# Side-chain changes in a minibinder against a Knr4/Smi1-like protein

The target was a bacterial Knr4/Smi1-like domain-containing protein.

Target sequence: MSLVENLKEHSEELGNGVEKKRVSDLEARLTISIPKDFTEYLFELNYAEVFGDPIYGIHPDDEVLDLYSQNKNMEHFRYGFLEVFANDIDGVIYIRPDTGAVYNANFGRPIANSFTEFVEMLLSEGS

Starting binder sequence: QEFLNLPEEIQEALRKIYKRIYWFLNYLDRYIQGLKNDPDPYGPETQAEIREAQAEHAAIEAAMAGNDGYNTWLEERRQGRYSTRRR

Predicted complex (target, then binder):
């Protein structure tokens, strides 16, 4: 099941997505290429939750939810990790843009091969 | 006044507000930790930013400490996560 399909089925609230130009503008501002499954999330939804915790998106007026605000000038981002999600059980969750692999604060070993897989793992644990 | 005695529509609206407050507190915690991990965390500008963020976090916690609805929402969240996540 795709990331967007999983989120549409399980998230309590969903966004309406953003235009593709806004995603490419974000990639240019951060000087990264966002993995395809996450860009599809941005295009289609731009806002969703996993068990009540938000997945970041393009929200220039809400720094708590905003990818740029959560990553610009941050140490983790300087080391090549894009912060996309956090909760009080799993901690802060990152994507390595060049591989799509997902990490927690232990940057030495990925916890999932993609954000899609990470969300599937979370949903299967909570169901 | 007990939160659970409020009309259901009011409870639902307040739960959305409490969730946003909770997210903001978590954001402030991460922001503070990021500043402490700065290469020069002892600089006066960085220390001022840390103190301001800590003060804002403490003020929000203090404002919410006696809030029956917020505390009810927090307890429900914690119980639900334990019962559904098996951790």
């Amino acid at each position: 099941m795709s990331l967007v399909e999983n989120l549409k089925e399980h998230s309590e609230e969903l966004g309406n997505g953003v235009e593709k130009k806004r995603v490419s503008d974000l990639e240019a501002r951060l000087t990264i290429s966002i993995p395809k499954d996450f860009t599809e999330y941005l295009f289609e939804l731009n806002y969703a939750e996993v068990f009540g915790d938000p997945i970041y998106g393009i929200h220039p007026d809400d720094e708590v939810l905003d990818l740029y605000s959560q990553n610009k000038n941050m140490e983790h981002f300087r080391y090549g990790f894009l912060e996309v999600f956090a909760n009080d059980i799993d901690g802060v969750i990152y994507i390595r843009p060049d591989t799509g692999a997902v990490y927690n604060a232990n940057f030495g070993r990925p916890i999932a091969n993609s954000f899609t897989e990470f969300v599937e793992m979370l949903l299967s644990e909570g169901s | 006044q007990e939160f659970l005695n409020l009309p259901e529509e009011i409870q639902e609206a307040l739960r959305k507000i409490y969730k946003r407050i909770y997210w903001f507190l978590n954001y402030l915690d991460r922001y503070i930790q990021g500043l402490k991990n700065d290469p020069d965390p002892y600089g006066p500008e960085t220390q001022a930013e840390i103190r301001e963020a800590q003060a804002e976090h403490a003020a929000i916690e203090a404002a919410m400490a006696g809030n029956d609805g917020y505390n009810t929402w927090l307890e429900e969240r914690r119980q639900g996560r334990y019962s559904t996540r098996r951790r």

All structures and binding outcomes here were predicted by computer rather than measured.

## 1. W73→Y

Binder residue W73, in helix 3, had no stable contact with the target. In the prediction, W73→Y appeared beneficial to binding, and this design became the baseline. The tyrosine made no lasting contact either, and binder W23 stopped packing against target Y47. The contacts did not explain the gain.

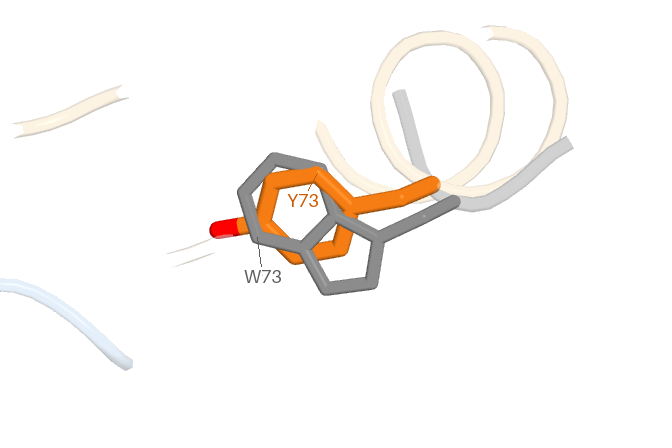
W73→Y, with the old side chain gray and the new one orange; target residues, otherwise blue, are too distant to be drawn. In every panel, a dashed line is a polar contact in that particular model; the text follows the consensus of the predictions, so the two can differ.

## 2. Y27→K

Y27, in binder helix 1, lay against target E63, V64 and Q70. The Y27→K variant suffered a large loss of predicted affinity and was set aside. It could not be placed reliably on the target, so its contacts were unknown. A flexible lysine probably could not replace the ring's broad packing surface, even with an acidic residue nearby.

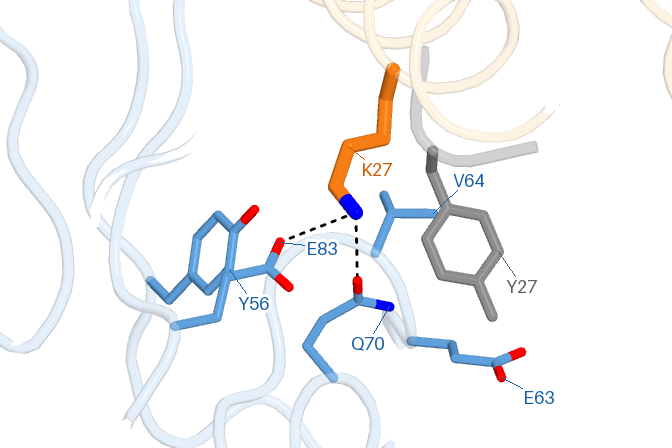
Y27→K, with target Y56, E63, V64, Q70 and E83.

## 3. W23→M

The binder's W23, in helix 1, nestled among target E49, D53, P54 and L65 and hydrogen-bonded to the backbone of G52. Following W23→M, modelled binding was sharply reduced, and the baseline stood.

Methionine touched target P54 and V64, and the binder shifted. Its K19 left target E49 for G52 and D53, while its R30 exchanged a hydrogen bond to target Y56 for one to Q70. The large indole ring and its NH donor, both absent from methionine, seemed to hold the helix in position.

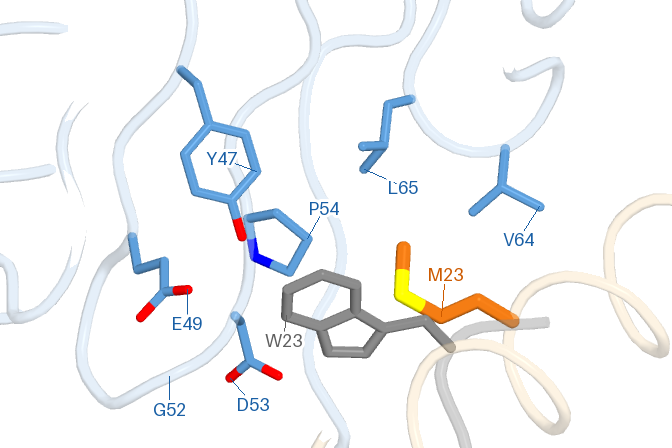
W23→M, with target Y47, E49, G52, D53, P54, V64 and L65.

## 4. F24→R

F24, in binder helix 1, rested against target V64. For the F24→R variant, computed affinity rose relative to the baseline, and the change was carried forward.

Arginine kept the V64 contact and added packing and a salt bridge with target E63. Binder K19 also gained a salt bridge to target E13. Arginine likely suited this spot because its aliphatic stem could cover the valine while its charged tip met the glutamate.

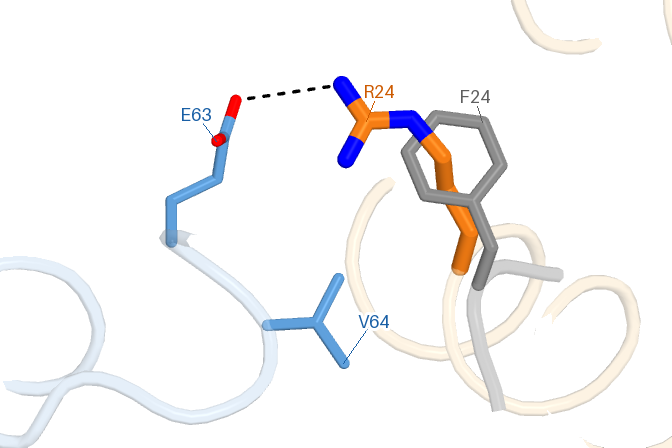
F24→R, with target E63 and V64.

## 5. R24→L

The binder's new R24 engaged target E63 and V64. With R24→L, the binder was expected to bind far less avidly than the baseline, so arginine stayed.

Leucine retained only V64. Binder K19 lost its bridge to target E13, and binder W23 lost its hydrogen bond to target G52 and its packing with D53. Since phenylalanine and leucine both trailed arginine, the position seemed to reward positive charge in addition to nonpolar contact.

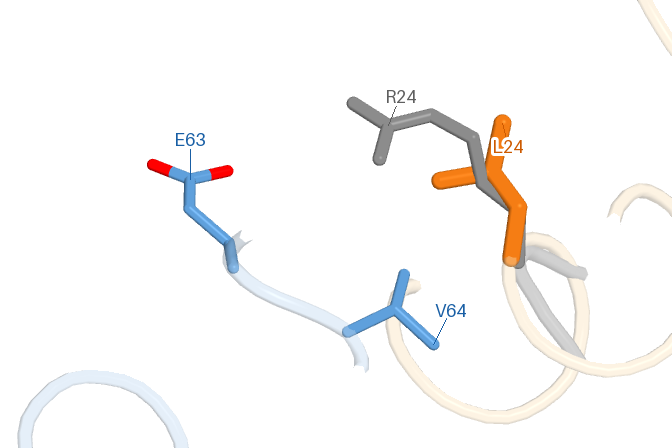
R24→L, with target E63 and V64.

## 6. T84→R

T84, in the binder's C-terminal loop, leaned on target F51. T84→R appeared inconsequential for predicted binding and was not kept. Arginine lay against the same phenylalanine without forming a salt bridge, so its charge apparently added little.

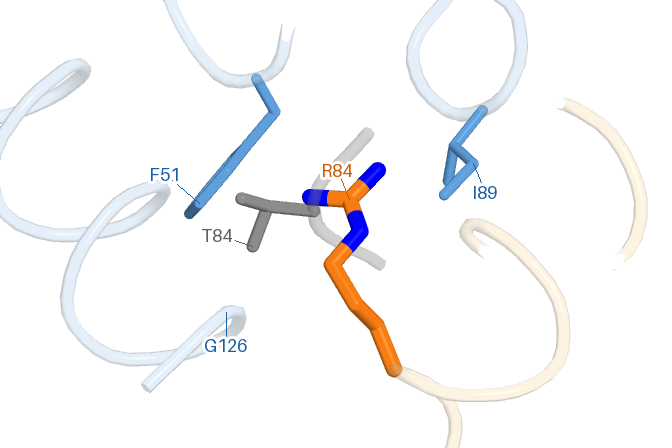
T84→R, with the old binder laid onto the new pose, beside target F51, I89 and G126.

## 7. R86→H

Further along that loop, binder R86 formed a salt bridge with target D90 and touched E125. The R86→H variant roughly kept its predicted affinity, and the baseline was unchanged. Histidine held no persistent contact. The lost bridge may have been worth little, as is common for ion pairs on mobile chain ends.

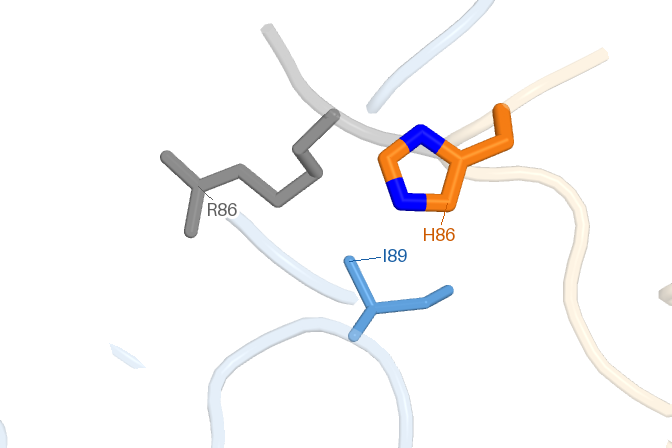
R86→H, with the old binder laid onto the new pose, beside target I89.

## 8. Y31→Q and D38→S

Binder Y31, in helix 1, grazed target M74, and binder D38, in the following loop, grazed target R78. Following Y31→Q and D38→S, modelled binding was enhanced, and both entered the baseline.

Glutamine lightly touched target S69, N73 and M74, while serine remained in marginal contact with R78. Elsewhere, the backbone of binder N37 gained a hydrogen bond to target R78, and binder R77 gained one to the backbone of target G52. Binder K19 settled against target E49 and lost its bridge to E13. The smaller side chains may have let the binder seat better, but neither change was tested alone.

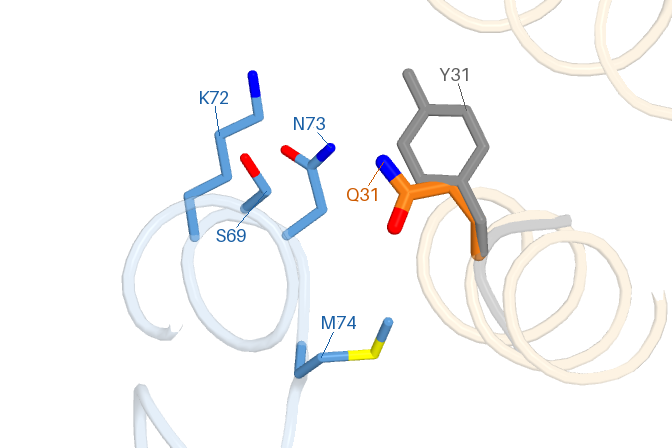
Y31→Q, with target S69, K72, N73 and M74.

## 9. R81→P

R81, in the binder's C-terminal loop, had no regular target partner in the baseline. For the R81→P variant, computed affinity stayed about level, and the change was not adopted. Proline found no partner either, although binder R85 came to rest against target E125. The loop seemed to tolerate a stiffer backbone here.

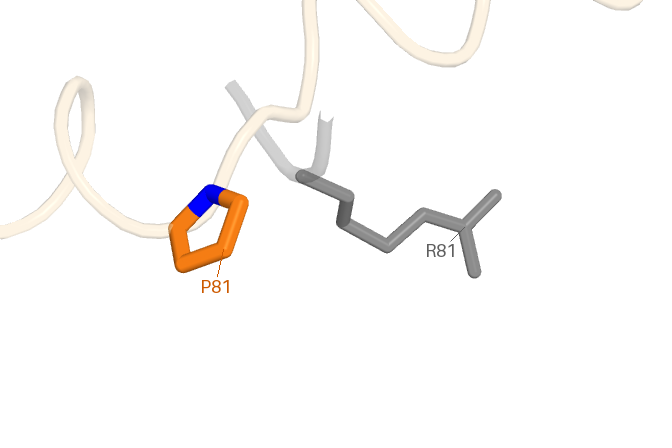
R81→P, with the old binder laid onto the new pose and no target residue close enough to draw.

## 10. Y27→H

Binder Y27 still covered target E63, V64 and Q70. With Y27→H, the binder was expected to bind less avidly than the baseline, and tyrosine was retained.

Histidine hydrogen-bonded to target E63 and Q70 and packed against E63 and V64. However, binder K19 and P39 lost their packing with target E49 and R78, respectively, and binder R77 lost its bond to target G52. Together with the lysine result, this suggested that a large aromatic face mattered more here than added polar bonds.

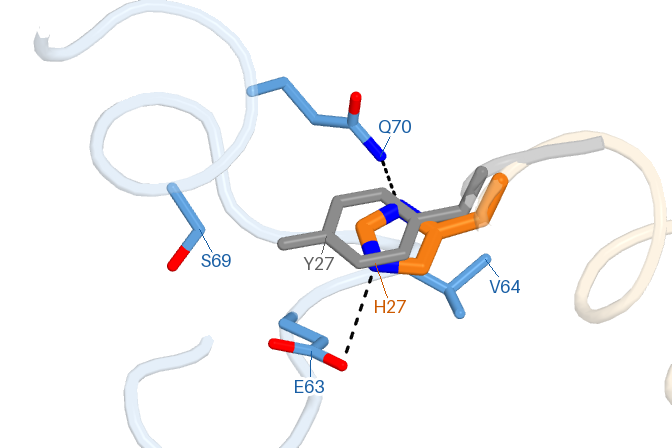
Y27→H, with target E63, V64, S69 and Q70.

## 11. W23→L and A59→S

Binder W23 now contacted target E49, D53, P54, V64 and L65, with hydrogen bonds to D53 and the G52 backbone. A59, in binder helix 2, had no stable target contact. Together, W23→L and A59→S appeared detrimental to predicted binding, and neither was kept.

Leucine reached only target P54, serine engaged nothing, and binder K19, P39 and R77 lost the same contacts as in design 10. Removal of the indole was the likelier cause, although the changes were not separated.

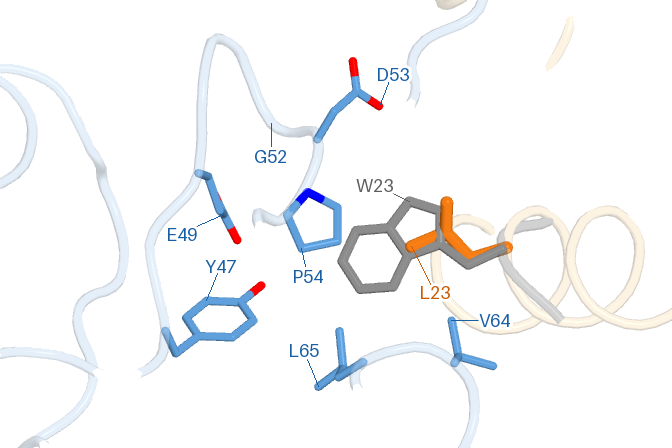
W23→L, with target Y47, E49, G52, D53, P54, V64 and L65.

## 12. T84→R

In the current baseline, binder T84 only brushed target F51 and G126. The T84→R variant kept about the same computed affinity and was not carried forward. Arginine packed against F51, and binder S83 met target I89. As in design 6, packing by this loop seemed to count for little.

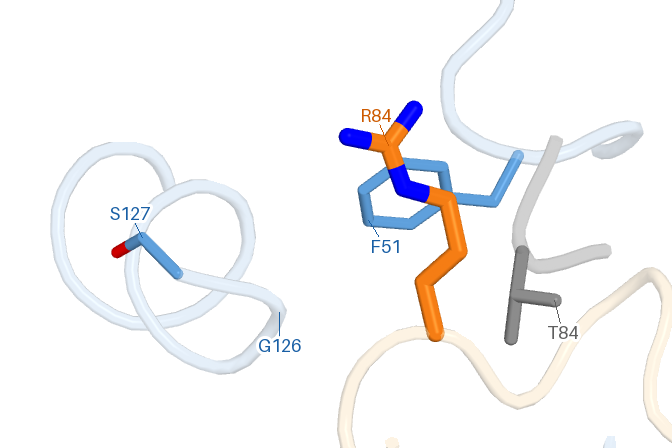
T84→R, with target F51, G126 and S127.

## 13. K19→N

K19, in binder helix 1, lay along target E49 and formed a salt bridge with it. Following K19→N, predicted binding was greatly reduced, so lysine remained.

Asparagine merely skimmed target D53 and D88, and the binder moved. Its Y22 lost hold of target D88, its W23 left target E49 and met A86 and N87, and its Y27 reached target M74. Lysine's length and charge probably helped align the helix on this acidic surface, which a short, neutral amide could not do.

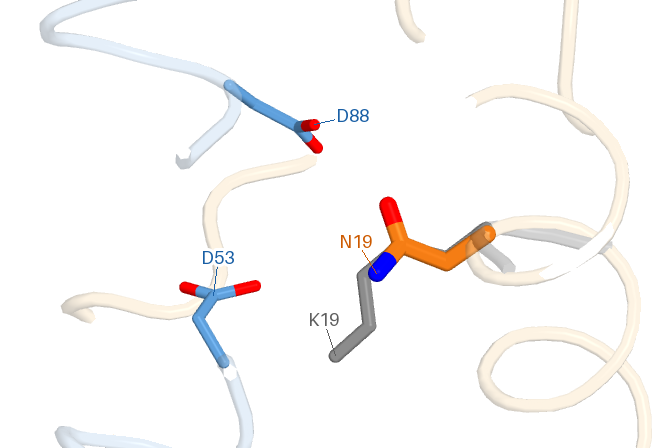
K19→N, with the old binder laid onto the new pose, beside target D53 and D88.

## 14. S83→N

S83, in the binder's C-terminal loop, made no consistent contact with the target. For the S83→N variant, modelled affinity stayed near that of the baseline, which was retained. Asparagine rested against target I89, but this contact was apparently too peripheral to matter.

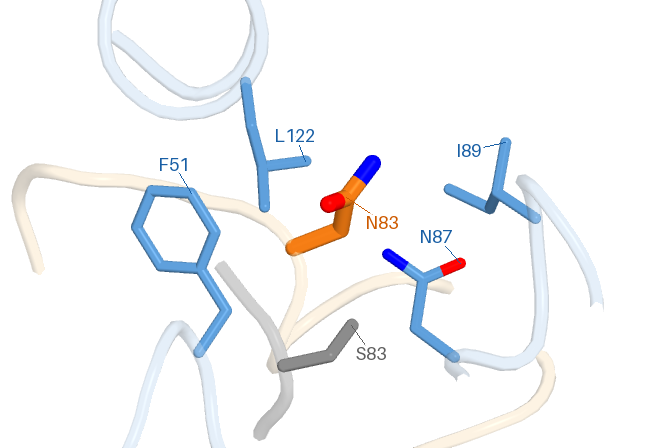
S83→N, with target F51, N87, I89 and L122.

## 15. W23→M

Binder W23 still sat among target E49, D53, P54, V64 and L65, hydrogen-bonded to G52 and D53. With W23→M, the binder was expected to bind far less avidly than the baseline, and the change was dropped.

As in design 3, methionine touched only target P54 and V64, and the binder was displaced. Its Y22 lost packing with target D88, and its N37 lost the backbone bond to target R78. The improvements made since then did not seem to compensate for the missing indole.

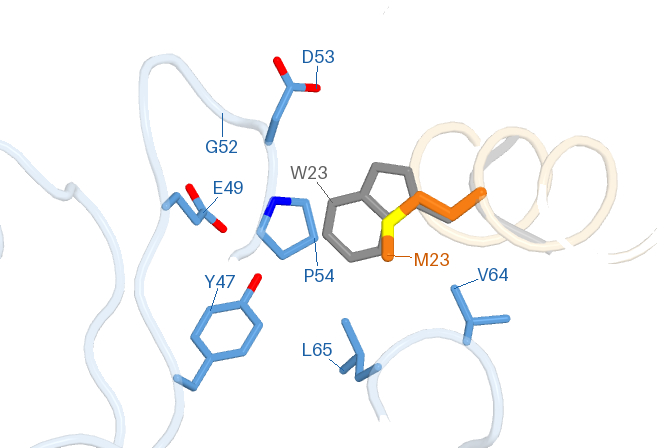
W23→M, with target Y47, E49, G52, D53, P54, V64 and L65.

## 16. R30→F

R30, in binder helix 1, hydrogen-bonded to target Y56 and formed a salt bridge with E83. In the prediction, R30→F appeared detrimental to binding, and arginine was kept.

Phenylalanine settled against target A86, N87, G91 and V92 as the binder repositioned. Binder K16 and K19 gained contacts with target E13, but binder N37 and P39 lost theirs with target R78. The new packing probably did not repay the loss of arginine's directional, polar interactions.

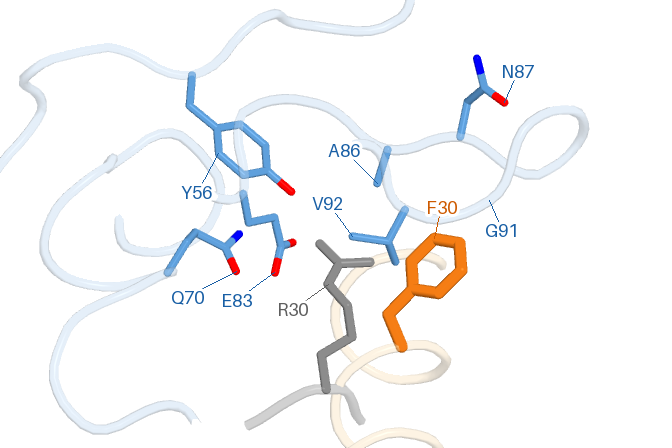
R30→F, with target Y56, Q70, E83, A86, N87, G91 and V92.

## 17. Y22→N and R86→K

Y22, in binder helix 1, lay against target D88 and hydrogen-bonded to it, while binder loop residue R86 no longer had a steady partner. The variant with Y22→N and R86→K lost much of its predicted affinity, and the baseline stood.

Asparagine made no lasting contact, and lysine just reached target G126 and S127. The binder shifted, and its W23 lost packing with target E49 and D53. Position 86 had tolerated histidine earlier, so the loss of tyrosine's reach was the more plausible cause, though it was not tested alone.

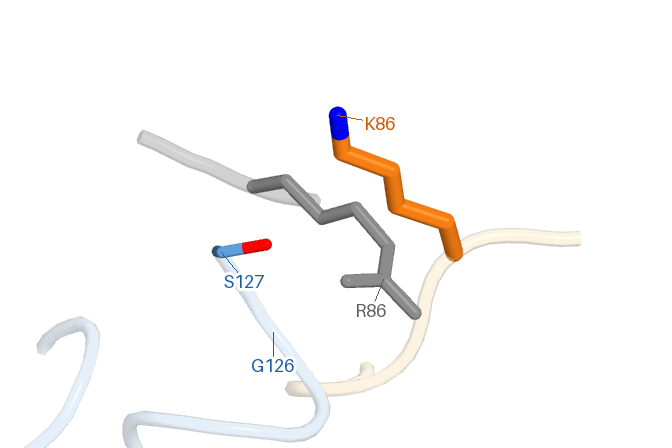
R86→K, with the old binder laid onto the new pose, beside target G126 and S127.

## The best design

Design 8 ranked highest, with predicted binding far better than that of the starting binder. It carried F24→R, Y31→Q, D38→S and W73→Y, and its interface was modelled with confidence.

Final binder sequence: QEFLNLPEEIQEALRKIYKRIYWRLNYLDRQIQGLKNSPDPYGPETQAEIREAQAEHAAIEAAMAGNDGYNTYLEERRQGRYSTRRR

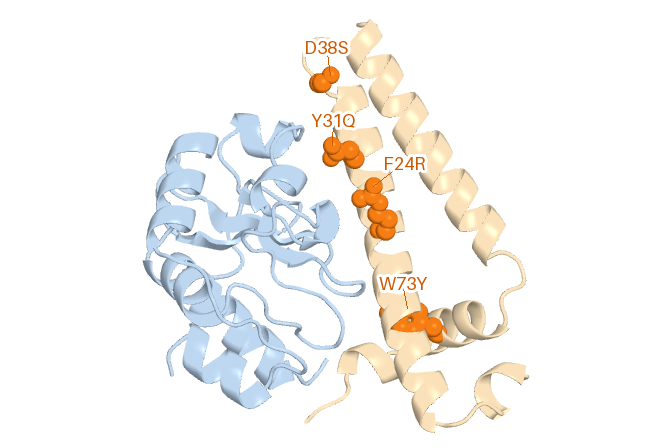
The final complex, with the target pale blue, the binder pale orange and the side chains that differ from the start as orange spheres.

## What the target wanted from a binder

The predictions favored an interface carried by binder helix 1, with large aromatic residues flanked by long, positively charged ones. Tryptophan was preferred at binder position 23, where it combined packing around target P54 with hydrogen bonds to G52 and D53. Tyrosine was preferred at position 27, over target E63, V64 and Q70, and probably at position 22, against target D88.

Around these rings, binder K19, R24 and R30 paired with target E49, E63 and E83, respectively, and every neutral alternative tried lowered predicted affinity. Binder R20 bridged to target D62, and binder R77 to target D53 and D88, but neither was varied. Glutamine at binder position 31 and serine at 38 were favored as a pair, and tyrosine at 73 was favored for no evident structural reason.

The predictions argued against shrinking the central aromatic residues or neutralizing the charges beside them, even when the replacement offered new contacts. Changes confined to the binder's C-terminal loop made little difference to computed binding.